Scientist: The target is a Helicobacter glycosyltransferase.

Target sequence: MQLPLISVITVVYNDITHIVETLDSVTAQDYPQIEYIIIDGASNDGTREKIMEYIVSNAVVDSRENTESQSRIYLTATHREKNFTFKFLSEADSGIYDAMNKGIDLATGEWCNFMNCGDRFYSSNTILELFTRFFVMCGGGGSSS

Starting minibinder: RLRIILKFFARKVDPGFEPISLEEAIEFVRENYSEESEELAAFLRELSSKAEELGFRFAVKVQEDEDGDKFLVVRMQRKDTGEVIFEIYILEN

Here is the predicted structure of the unmutated complex.
């Protein structure tokens, strides 16, 4: 049984008090291959900097693209210990659906999972348990090809 | 291409969910999704059957994006509390 890549997407705007809890809950997942996409709406309360600090402390940065004004930052990284990648985009948006669409556009996984800031998974096996219980036994879920 | 988006909930049920029947959803799939529509229809039937087997409430609705394009949202809930355990947004690229 092969488990597909799941893209987890967090959207956030000015939520410094909850962002690390959300980041921790995703990175703690035991699902075997995760692409973690974080879309920041150009936060100015420290959220942007906290996310970048978090990624650098857990992962090796693969690429970083900034506008000179830093109005847009795009950073990718590979987790040091897991089959787990980070994609972080920070730029102004026009609402939550705009941010969600940006995450979907960056996603390469067959499945996307939204875990927005202020939410958290119940446990470190949430994705694995629910996916295998409902989707692997259903014949593998949706197909992109 | 179909992209299936999962959203796991730990907290609040989103209000305003107006479900359609499974058969209406399957008809919507056949009329409105261009690729893999029979596979998607089979997926909806199987997921509904799994929900019934495991004692969860399966619901599906049509939702509209910012451009006016319509798509399906599936919601899975605990029957006893109404807690949404996940939603699936079914998008076509």
């Amino acid at each position: 049984m092969q488990l597909p890549l799941i893209s987890v997407i967090t959207v956030v705007y000015n939520d410094i008090t909850h962002i690390v809890e959300t980041l921790d809950s995703v990175t703690a997942q035991d699902y075997p291959q995760i692409e973690y996409i974080i879309i920041d709406g150009a936060s100015n309360d420290g959220t942007r900097e906290k996310i970048m600090e978090y990624i650098v402390s857990n992962a090796v940065v693969d690429s970083r693209e900034n506008t000179e004004s830093q109005s847009r930052i795009y950073l990718t990284a590979t987790h040091r210990e897991k089959n787990f990648t980070f994609k972080f985009l920070s730029e102004a948006d026009s609402g939550i659906y705009d941010a969600m669409n940006k995450g979907i556009d960056l996603a390469t996984g067959e499945w996307c999972n939204f875990m927005n800031c202020g939410d958290r998974f119940y446990s470190s096996n949430t994705i694995l348990e629910l996916f295998t219980r409902f989707f692997v036994m259903c014949g593998g879920g949706g197909s992109s090809s | 291409r179909l992209r299936i988006i999962l959203k796991f909930f730990a907290r609040k049920v989103d209000p305003g969910f107006e479900p359609i029947s499974l058969e209406e959803a399957i008809e919507f799939v056949r009329e409105n999704y261009s690729e893999e529509s029979e596979e998607l229809a089979a997926f909806l039937r199987e997921l509904s059957s799994k929900a019934e087997e495991l004692g969860f409430r399966f619901a599906v609705k049509v939702q509209e994006d910012e451009d006016g394009d319509k798509f399906l949202v599936v919601r899975m809930q605990r029957k006893d509390t109404g807690e949404v355990i996940f939603e699936i947004y079914i998008l076509e690229n």

Every structure and binding outcome here is computed, and none is measured.

The first step is R3N/L47V/K50Y, in the binder's first strand and second helix. The starting design, our reference, has no reliable pose to show what those residues touch. Would the edits help or hurt?

Colleague: Hurt, by the prediction. The variant has no dependable placement either, so contacts cannot explain the decline. The reference stays.

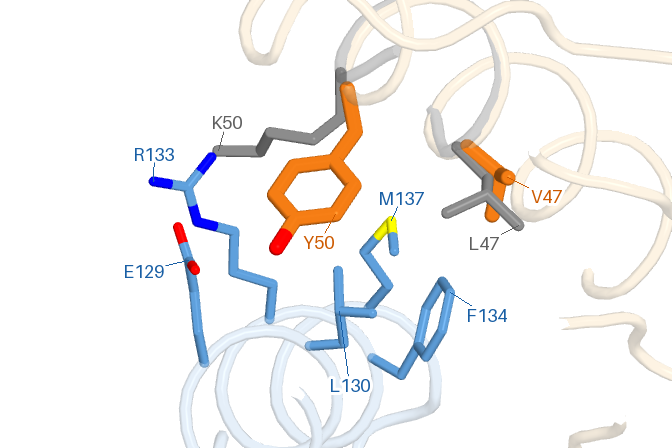
Binder edits K50Y/L47V near target Leu130, Arg133 and Phe134, with old side chains gray, new ones orange and target residues blue. Here and below, any dashes link polar atoms that lie close in one sampled model; the description keeps to bonds found in a majority of the models.

Scientist: Does L6I/K7H/I88V, in the first and fourth strands, raise, lower or preserve binding?

Colleague: It roughly preserves predicted binding. Two edits trade one aliphatic side chain for another, and the pose remains uncertain. None is carried forward.

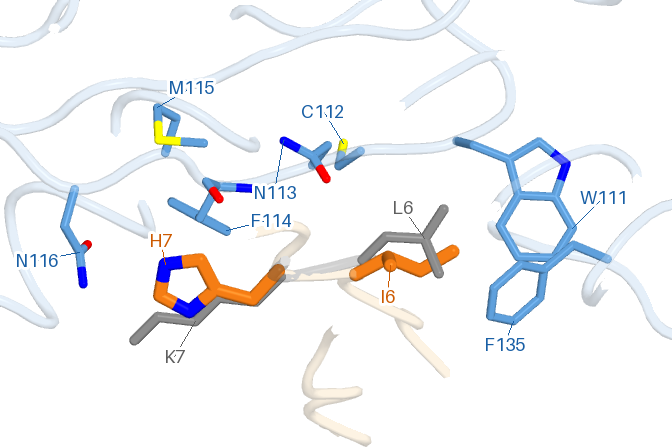
Binder edits L6I/K7H beside target Trp111, Cys112, Asn113 and Phe114.

Scientist: Can you tell me whether R3V/L54Y, in the first strand and second helix, damages the interface?

Colleague: No, predicted binding holds about level. Removing a charge and adding a ring still yields no trustworthy interface to interpret, and we keep the starting design.

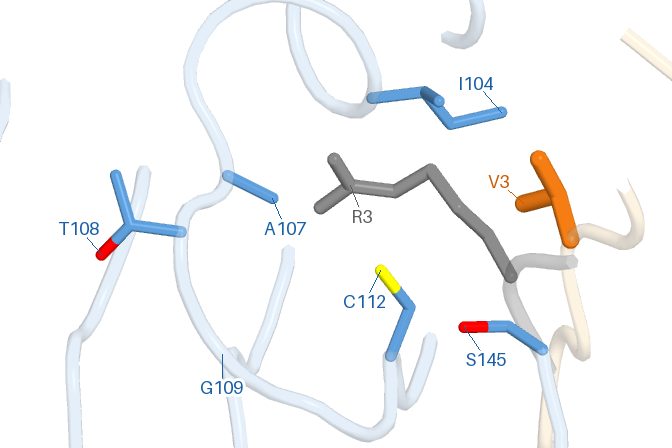
Binder edit R3V near target Ile104, Ala107 and Gly109.

Scientist: Would I5W/K7V/L54I/E66Q, spanning the first strand, second helix and a loop, help or hurt?

Colleague: It is predicted to hurt, so we drop it. With neither design placed convincingly, the cause is unclear.

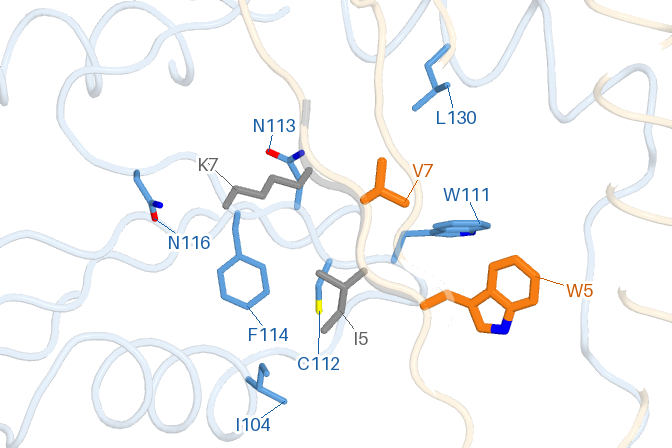
Binder edits K7V/I5W near target Ile104, Cys112 and Phe114.

Scientist: E39R/E46N/N93R removes two acidic side chains from the second helix and changes the binder's terminal residue. Does binding rise, fall or hold?

Colleague: Predicted binding rises greatly, making this the new reference. A well-defined pose appears: binder Arg39 forms a salt bridge with target Glu110, and binder Asn46 rests against target Met137. Binder Arg93 has no consistent partner. Reversing the charge at position 39 may turn repulsion into attraction, though no edit is tested alone.

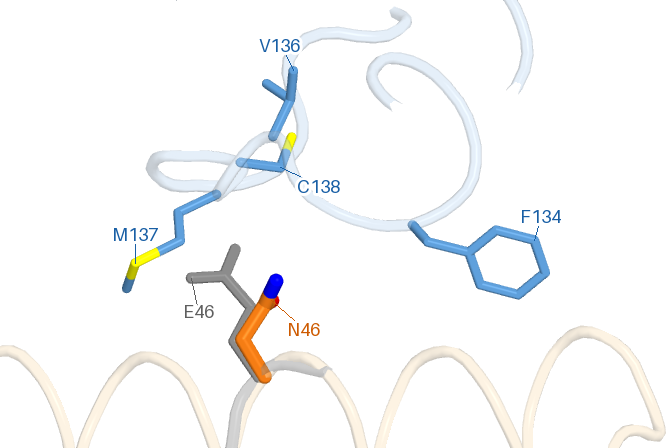
Binder edit E46N near target Phe134, Val136 and Met137.

Scientist: Next is I4M/K50R. Binder Ile4, in the first strand, makes backbone hydrogen bonds with target Glu110 and Cys112 and lies against Glu110 and Trp111. Binder Lys50, in the second helix, only grazes target Arg133, Phe134 and Val136. Is the interface damaged?

Colleague: No, binding is expected to benefit, and this becomes the reference. Met4 keeps the same contacts, while Arg50 hydrogen-bonds to the target's Arg133 backbone and leans on Phe134. Binder Leu54 also gains target Arg133 and binder Ile88 gains target Trp111 and Phe135, though binder Leu6 loses Phe135. Arginine's broad, hydrogen-donating tip plausibly suits this spot, but the two edits come together.

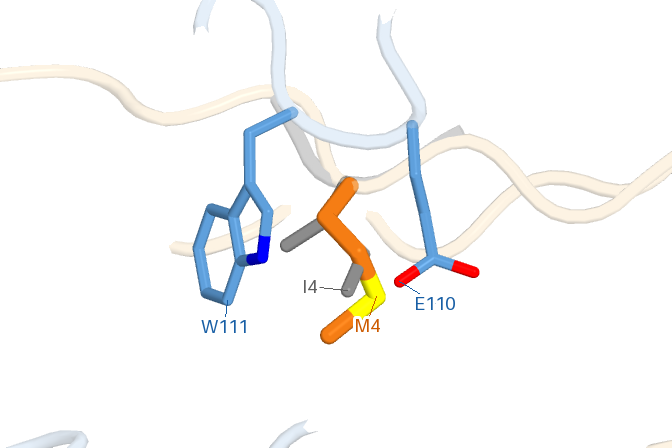
Binder edit I4M beside target Glu110 and Trp111.

Scientist: Would F43N/R50G/I88H help or hurt? Besides Arg50, it replaces binder Phe43 in the second helix and Ile88 in the fourth strand, which both cover target Trp111 and Phe135.

Colleague: Hurt, and badly, in the prediction. The binder no longer settles in a clear position. Polar side chains probably cover those aromatic rings poorly, and glycine both removes the arginine contacts and can loosen a helix. The reference stands.

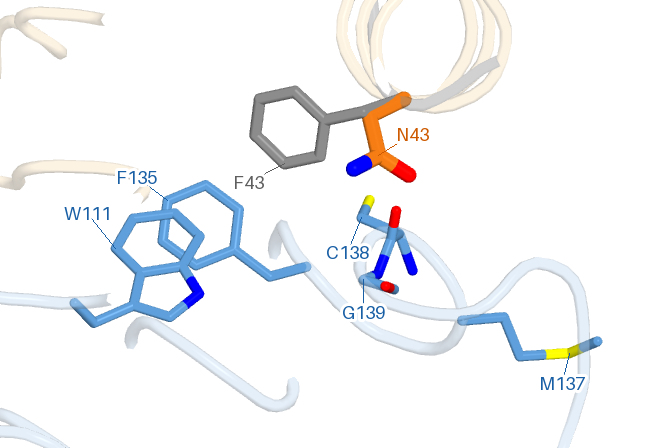
Binder edit F43N near target Trp111 and Phe135.

Scientist: In I5K/I85A, the binder's first-strand Ile5 touches target Cys112 and Phe114, while its fourth-strand Ile85 just brushes target Leu130. Is binding raised, lowered or preserved?

Colleague: Predicted binding is sharply lowered, and the pose becomes unreliable. Lysine may bring a charge onto a nonpolar patch, while alanine could weaken the binder's own packing. Neither is kept.

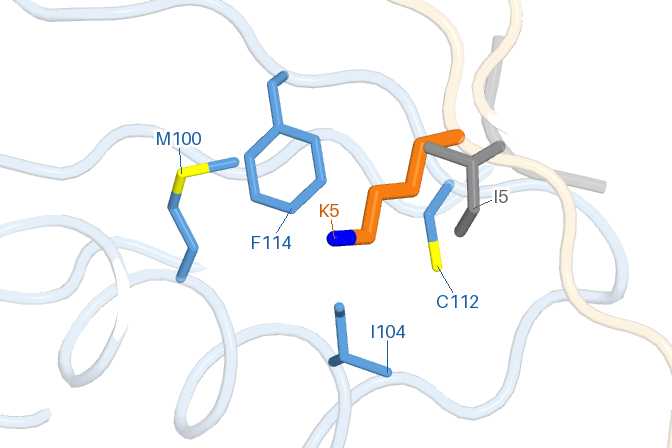
Binder edit I5K near target Ile104, Cys112 and Phe114.

Scientist: Consider L6R/F8D/F43Y. Binder Leu6 contacts target Trp111, Leu130 and Phe131, and its strand backbone bonds to Cys112 and Asn113. Binder Phe8, in the following loop, meets target Asn113, Phe121, Thr126 and Leu130. Binder Phe43 covers target Trp111 and Phe135. Does this damage the interface?

Colleague: Yes, modelled binding suffers severely, with no credible pose left. Burying two charges against a largely hydrophobic surface is probably costly, and the tyrosine's effect cannot be separated out. We keep the reference.

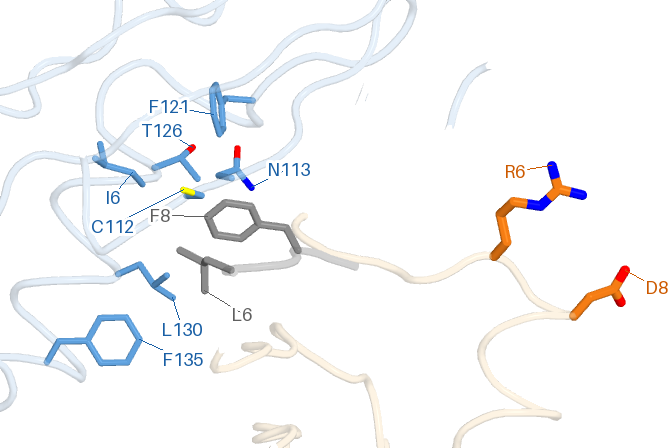
Binder edits L6R/F8D near target Asn113, Phe121 and Leu130.

Scientist: Would L2F/R50T/F86L help or hurt? The binder's first-strand Leu2 skims target Glu110, its Arg50 holds target Arg133 and Phe134, and its fourth-strand Phe86 sits against target Leu130, Phe134 and Phe135.

Colleague: It is predicted to hurt greatly and is discarded. The placement turns uncertain. Threonine likely lacks arginine's reach, and leucine may fill the hydrophobic patch less fully than a ring.

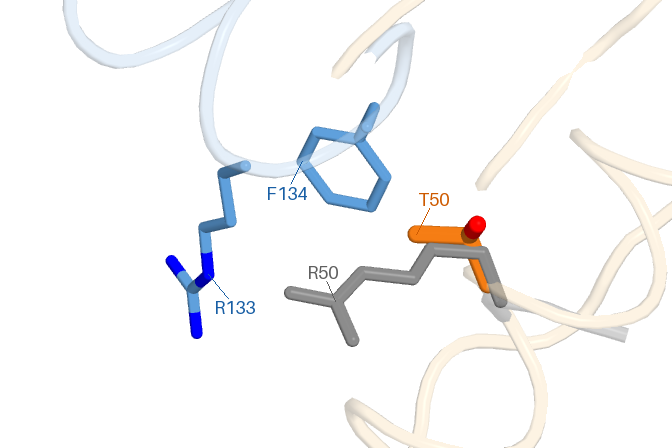
Binder edit R50T beside target Arg133 and Phe134.

Scientist: The next step is M4Y/I5Y/L54Y/F56W. Binder Met4 and Ile5 lie along the target strand around Cys112, while helical Leu54 and second-strand Phe56 of the binder touch target Arg133 and Phe134. Does binding rise, fall or hold?

Colleague: Computed binding falls steeply, and the edits are dropped. Tyr4 and Tyr54 keep their partners and Tyr5 adds target Ile104, but Trp56 loses target Arg133, and binder Glu36 approaches the like-charged target Glu110. Bulkier rings may shift the fit, though the contacts explain the size of the loss poorly.

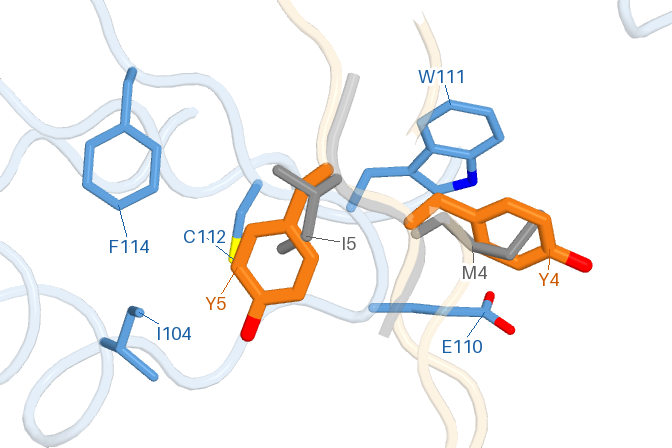
Binder edits M4Y/I5Y near target Ile104, Trp111 and Phe114.

Scientist: R39K/L47Q/M76Q changes the binder's salt-bridge partner for target Glu110, its helical Leu47 on target Phe134 and Phe135, and its third-strand Met76 on Phe134. Is the interface damaged?

Colleague: Yes, predicted binding suffers greatly, so the reference stays. A pose survives, but Lys39 loses the salt bridge despite keeping the charge. Gln47 touches target Phe135 and bonds to the Val136 backbone, yet leaves Phe134, which Gln76 hardly reaches. Binder Phe43 also loses target Phe135. The new hydrogen bond apparently cannot repay those losses.

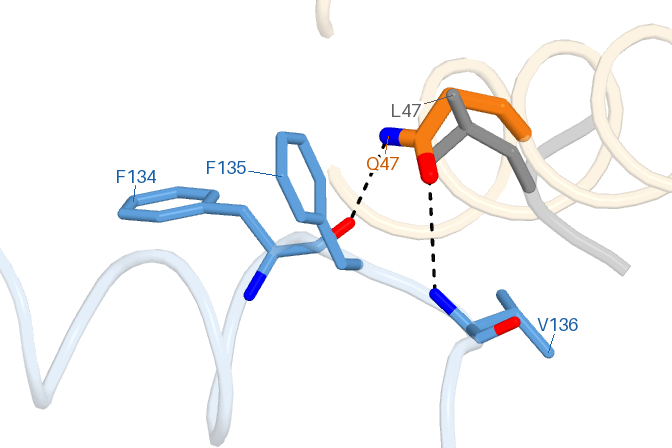
Binder edit L47Q near target Phe134, Phe135 and Val136.

Scientist: Would R50N/F56V help or hurt? Both binder residues engage target Arg133 and Phe134.

Colleague: Hurt, according to the prediction, so neither is kept. Asn50 bonds to the target's Phe134 backbone instead, and Val56 touches only Phe134. Both shorter side chains seem unable to reach Arg133.

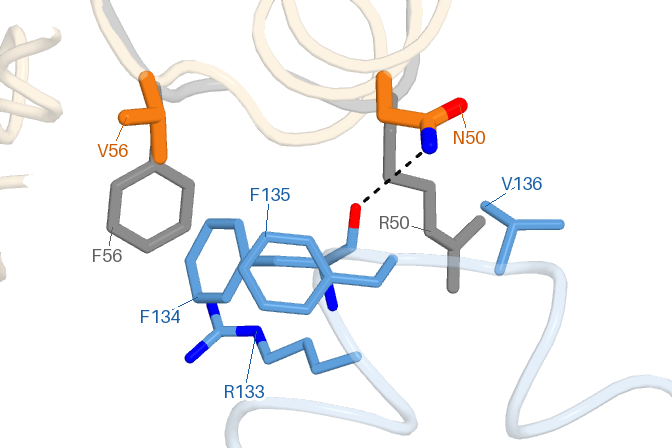
Binder edits R50N/F56V beside target Arg133 and Phe134.

Scientist: R1G/R50S/F86Y replaces the binder's loop residue Arg1, which grazes target Thr108, along with Arg50 and the Phe86 ring that meets target Leu130, Phe134 and Phe135. Is binding raised, lowered or preserved?

Colleague: Greatly lowered in the model, with no dependable pose. Serine probably cannot replace arginine's contacts, and tyrosine may bury a hydroxyl without a partner. The reference is unchanged.

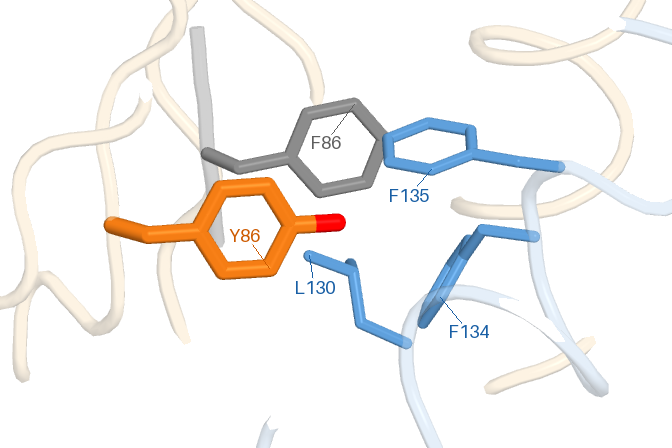
Binder edit F86Y near target Leu130, Phe134 and Phe135.

Scientist: Does M4I/F8L/V62P damage the interface? Binder Met4 pairs with the target strand, binder Phe8 occupies the patch around target Phe121, and the binder's second-strand Val62 has no lasting target contact.

Colleague: No, binding is expected to hold, though the reference stays. Ile4 keeps the backbone bonds, Leu8 retains target Phe121 and Leu130 while losing Asn113 and Thr126, and Pro62 stays off the interface. A smaller hydrophobic residue at position 8 seems sufficient.

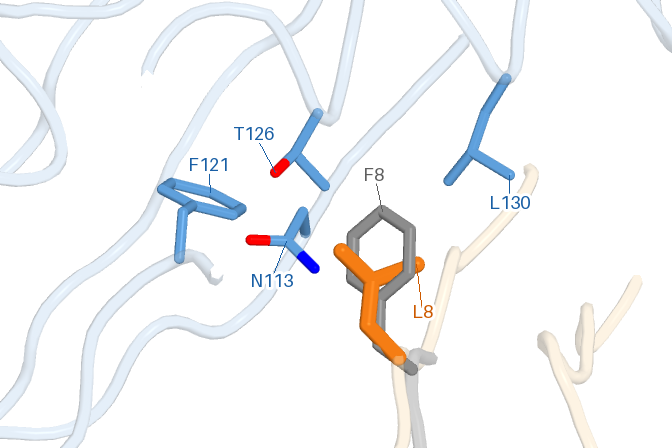
Binder edit F8L near target Asn113, Phe121, Thr126 and Leu130.

Scientist: Would R3Y/L6M/R39L help or hurt? Binder Arg3 hydrogen-bonds to the backbone of target Ile104, Ala107 and Gly109. Binder Leu6 nestles among target Trp111, Leu130 and Phe131, and binder Arg39 pairs with target Glu110.

Colleague: It hurts predicted binding severely and is set aside. No clear pose remains. Tyrosine is unlikely to reproduce arginine's spread of hydrogen bonds, and leucine cannot form a salt bridge. Methionine's share is unknown.

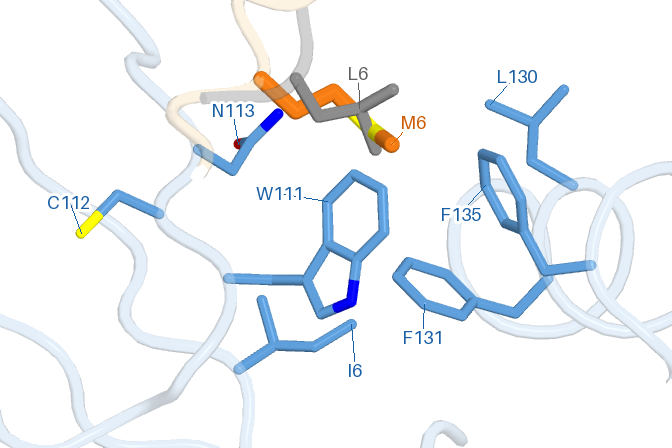
Binder edit L6M near target Trp111, Leu130 and Phe131.

Scientist: M4I/R50Y changes the binder's strand residue beside target Trp111 and its helix residue on target Arg133 and Phe134. Does binding rise, fall or hold?

Colleague: Predicted binding falls a long way, the pose becomes doubtful, and we keep the reference. Ile4 is tolerated in other designs, so suspicion leans toward Tyr50, whose rigid ring may not mimic arginine's backbone bond. That remains an inference.

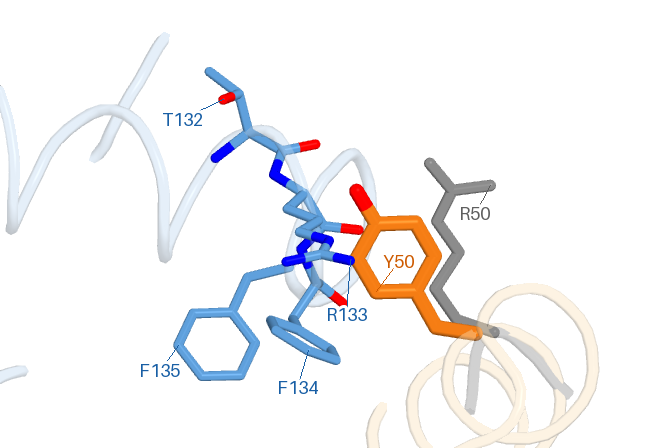
Binder edit R50Y near target Arg133 and Phe134.

Scientist: In K7D/V29L/L47A/F56Y, the binder's first-strand Lys7 and first-helix Val29 have no regular target partners. Binder Leu47 touches target Phe134 and Phe135, and binder Phe56 touches target Arg133 and Phe134. Is the interface damaged?

Colleague: No, predicted binding benefits, and this becomes the reference. Tyr56 keeps both contacts and adds a hydrogen bond to target Arg133, while binder Asn46 gains one to the target's Phe135 backbone. Ala47 only brushes Phe134, and Asp7 and Leu29 stay off the interface. The new bonds may outweigh the reduced packing, but no single edit can claim the gain.

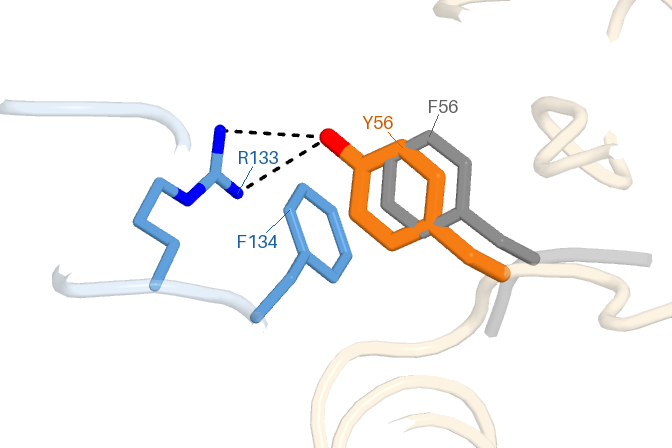
Binder edit F56Y beside target Arg133 and Phe134.

Scientist: Which design is best overall?

Colleague: That one, predicted to bind far better than the start. It combines E39R/E46N/N93R, I4M/K50R and K7D/V29L/L47A/F56Y.

Final sequence: RLRMILDFFARKVDPGFEPISLEEAIEFLRENYSEESERLAAFLRNASSRAEELGYRFAVKVQEDEDGDKFLVVRMQRKDTGEVIFEIYILER

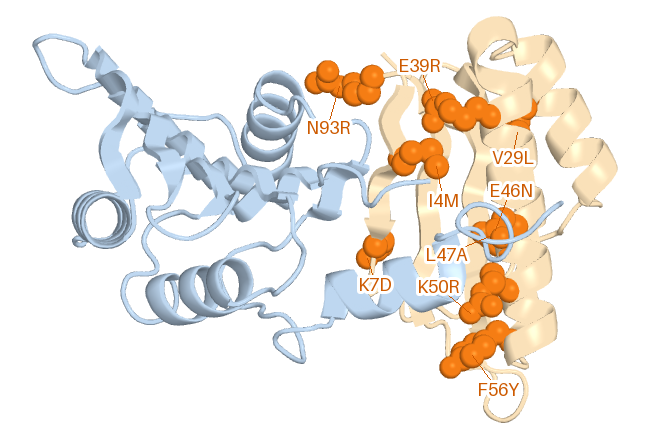
The whole final complex, with the target pale blue, the binder pale orange and side chains that differ from the start as orange spheres.

Scientist: What does this target want from a binder?

Colleague: The predictions favor a first strand whose backbone, at positions 4 and 6, bonds to target Glu110, Cys112 and Asn113. Methionine or isoleucine serves at 4. They also favor hydrophobic cover: binder Ile5 on target Phe114, phenylalanine or leucine at 8 on target Phe121, and binder Leu6, Phe43, Met76, Phe86 and Ile88 over target Trp111, Leu130, Phe134 and Phe135.

Around that core, they favor long polar side chains: binder Arg3 and Arg50 reaching the target backbone, Arg39 pairing with target Glu110, and Tyr56 bonding to target Arg133. Position 47 can be small. Although the edits all come in groups, the predictions argue against charged or polar residues in the hydrophobic core, several bulkier rings at once, and replacing the arginines at 39 and 50.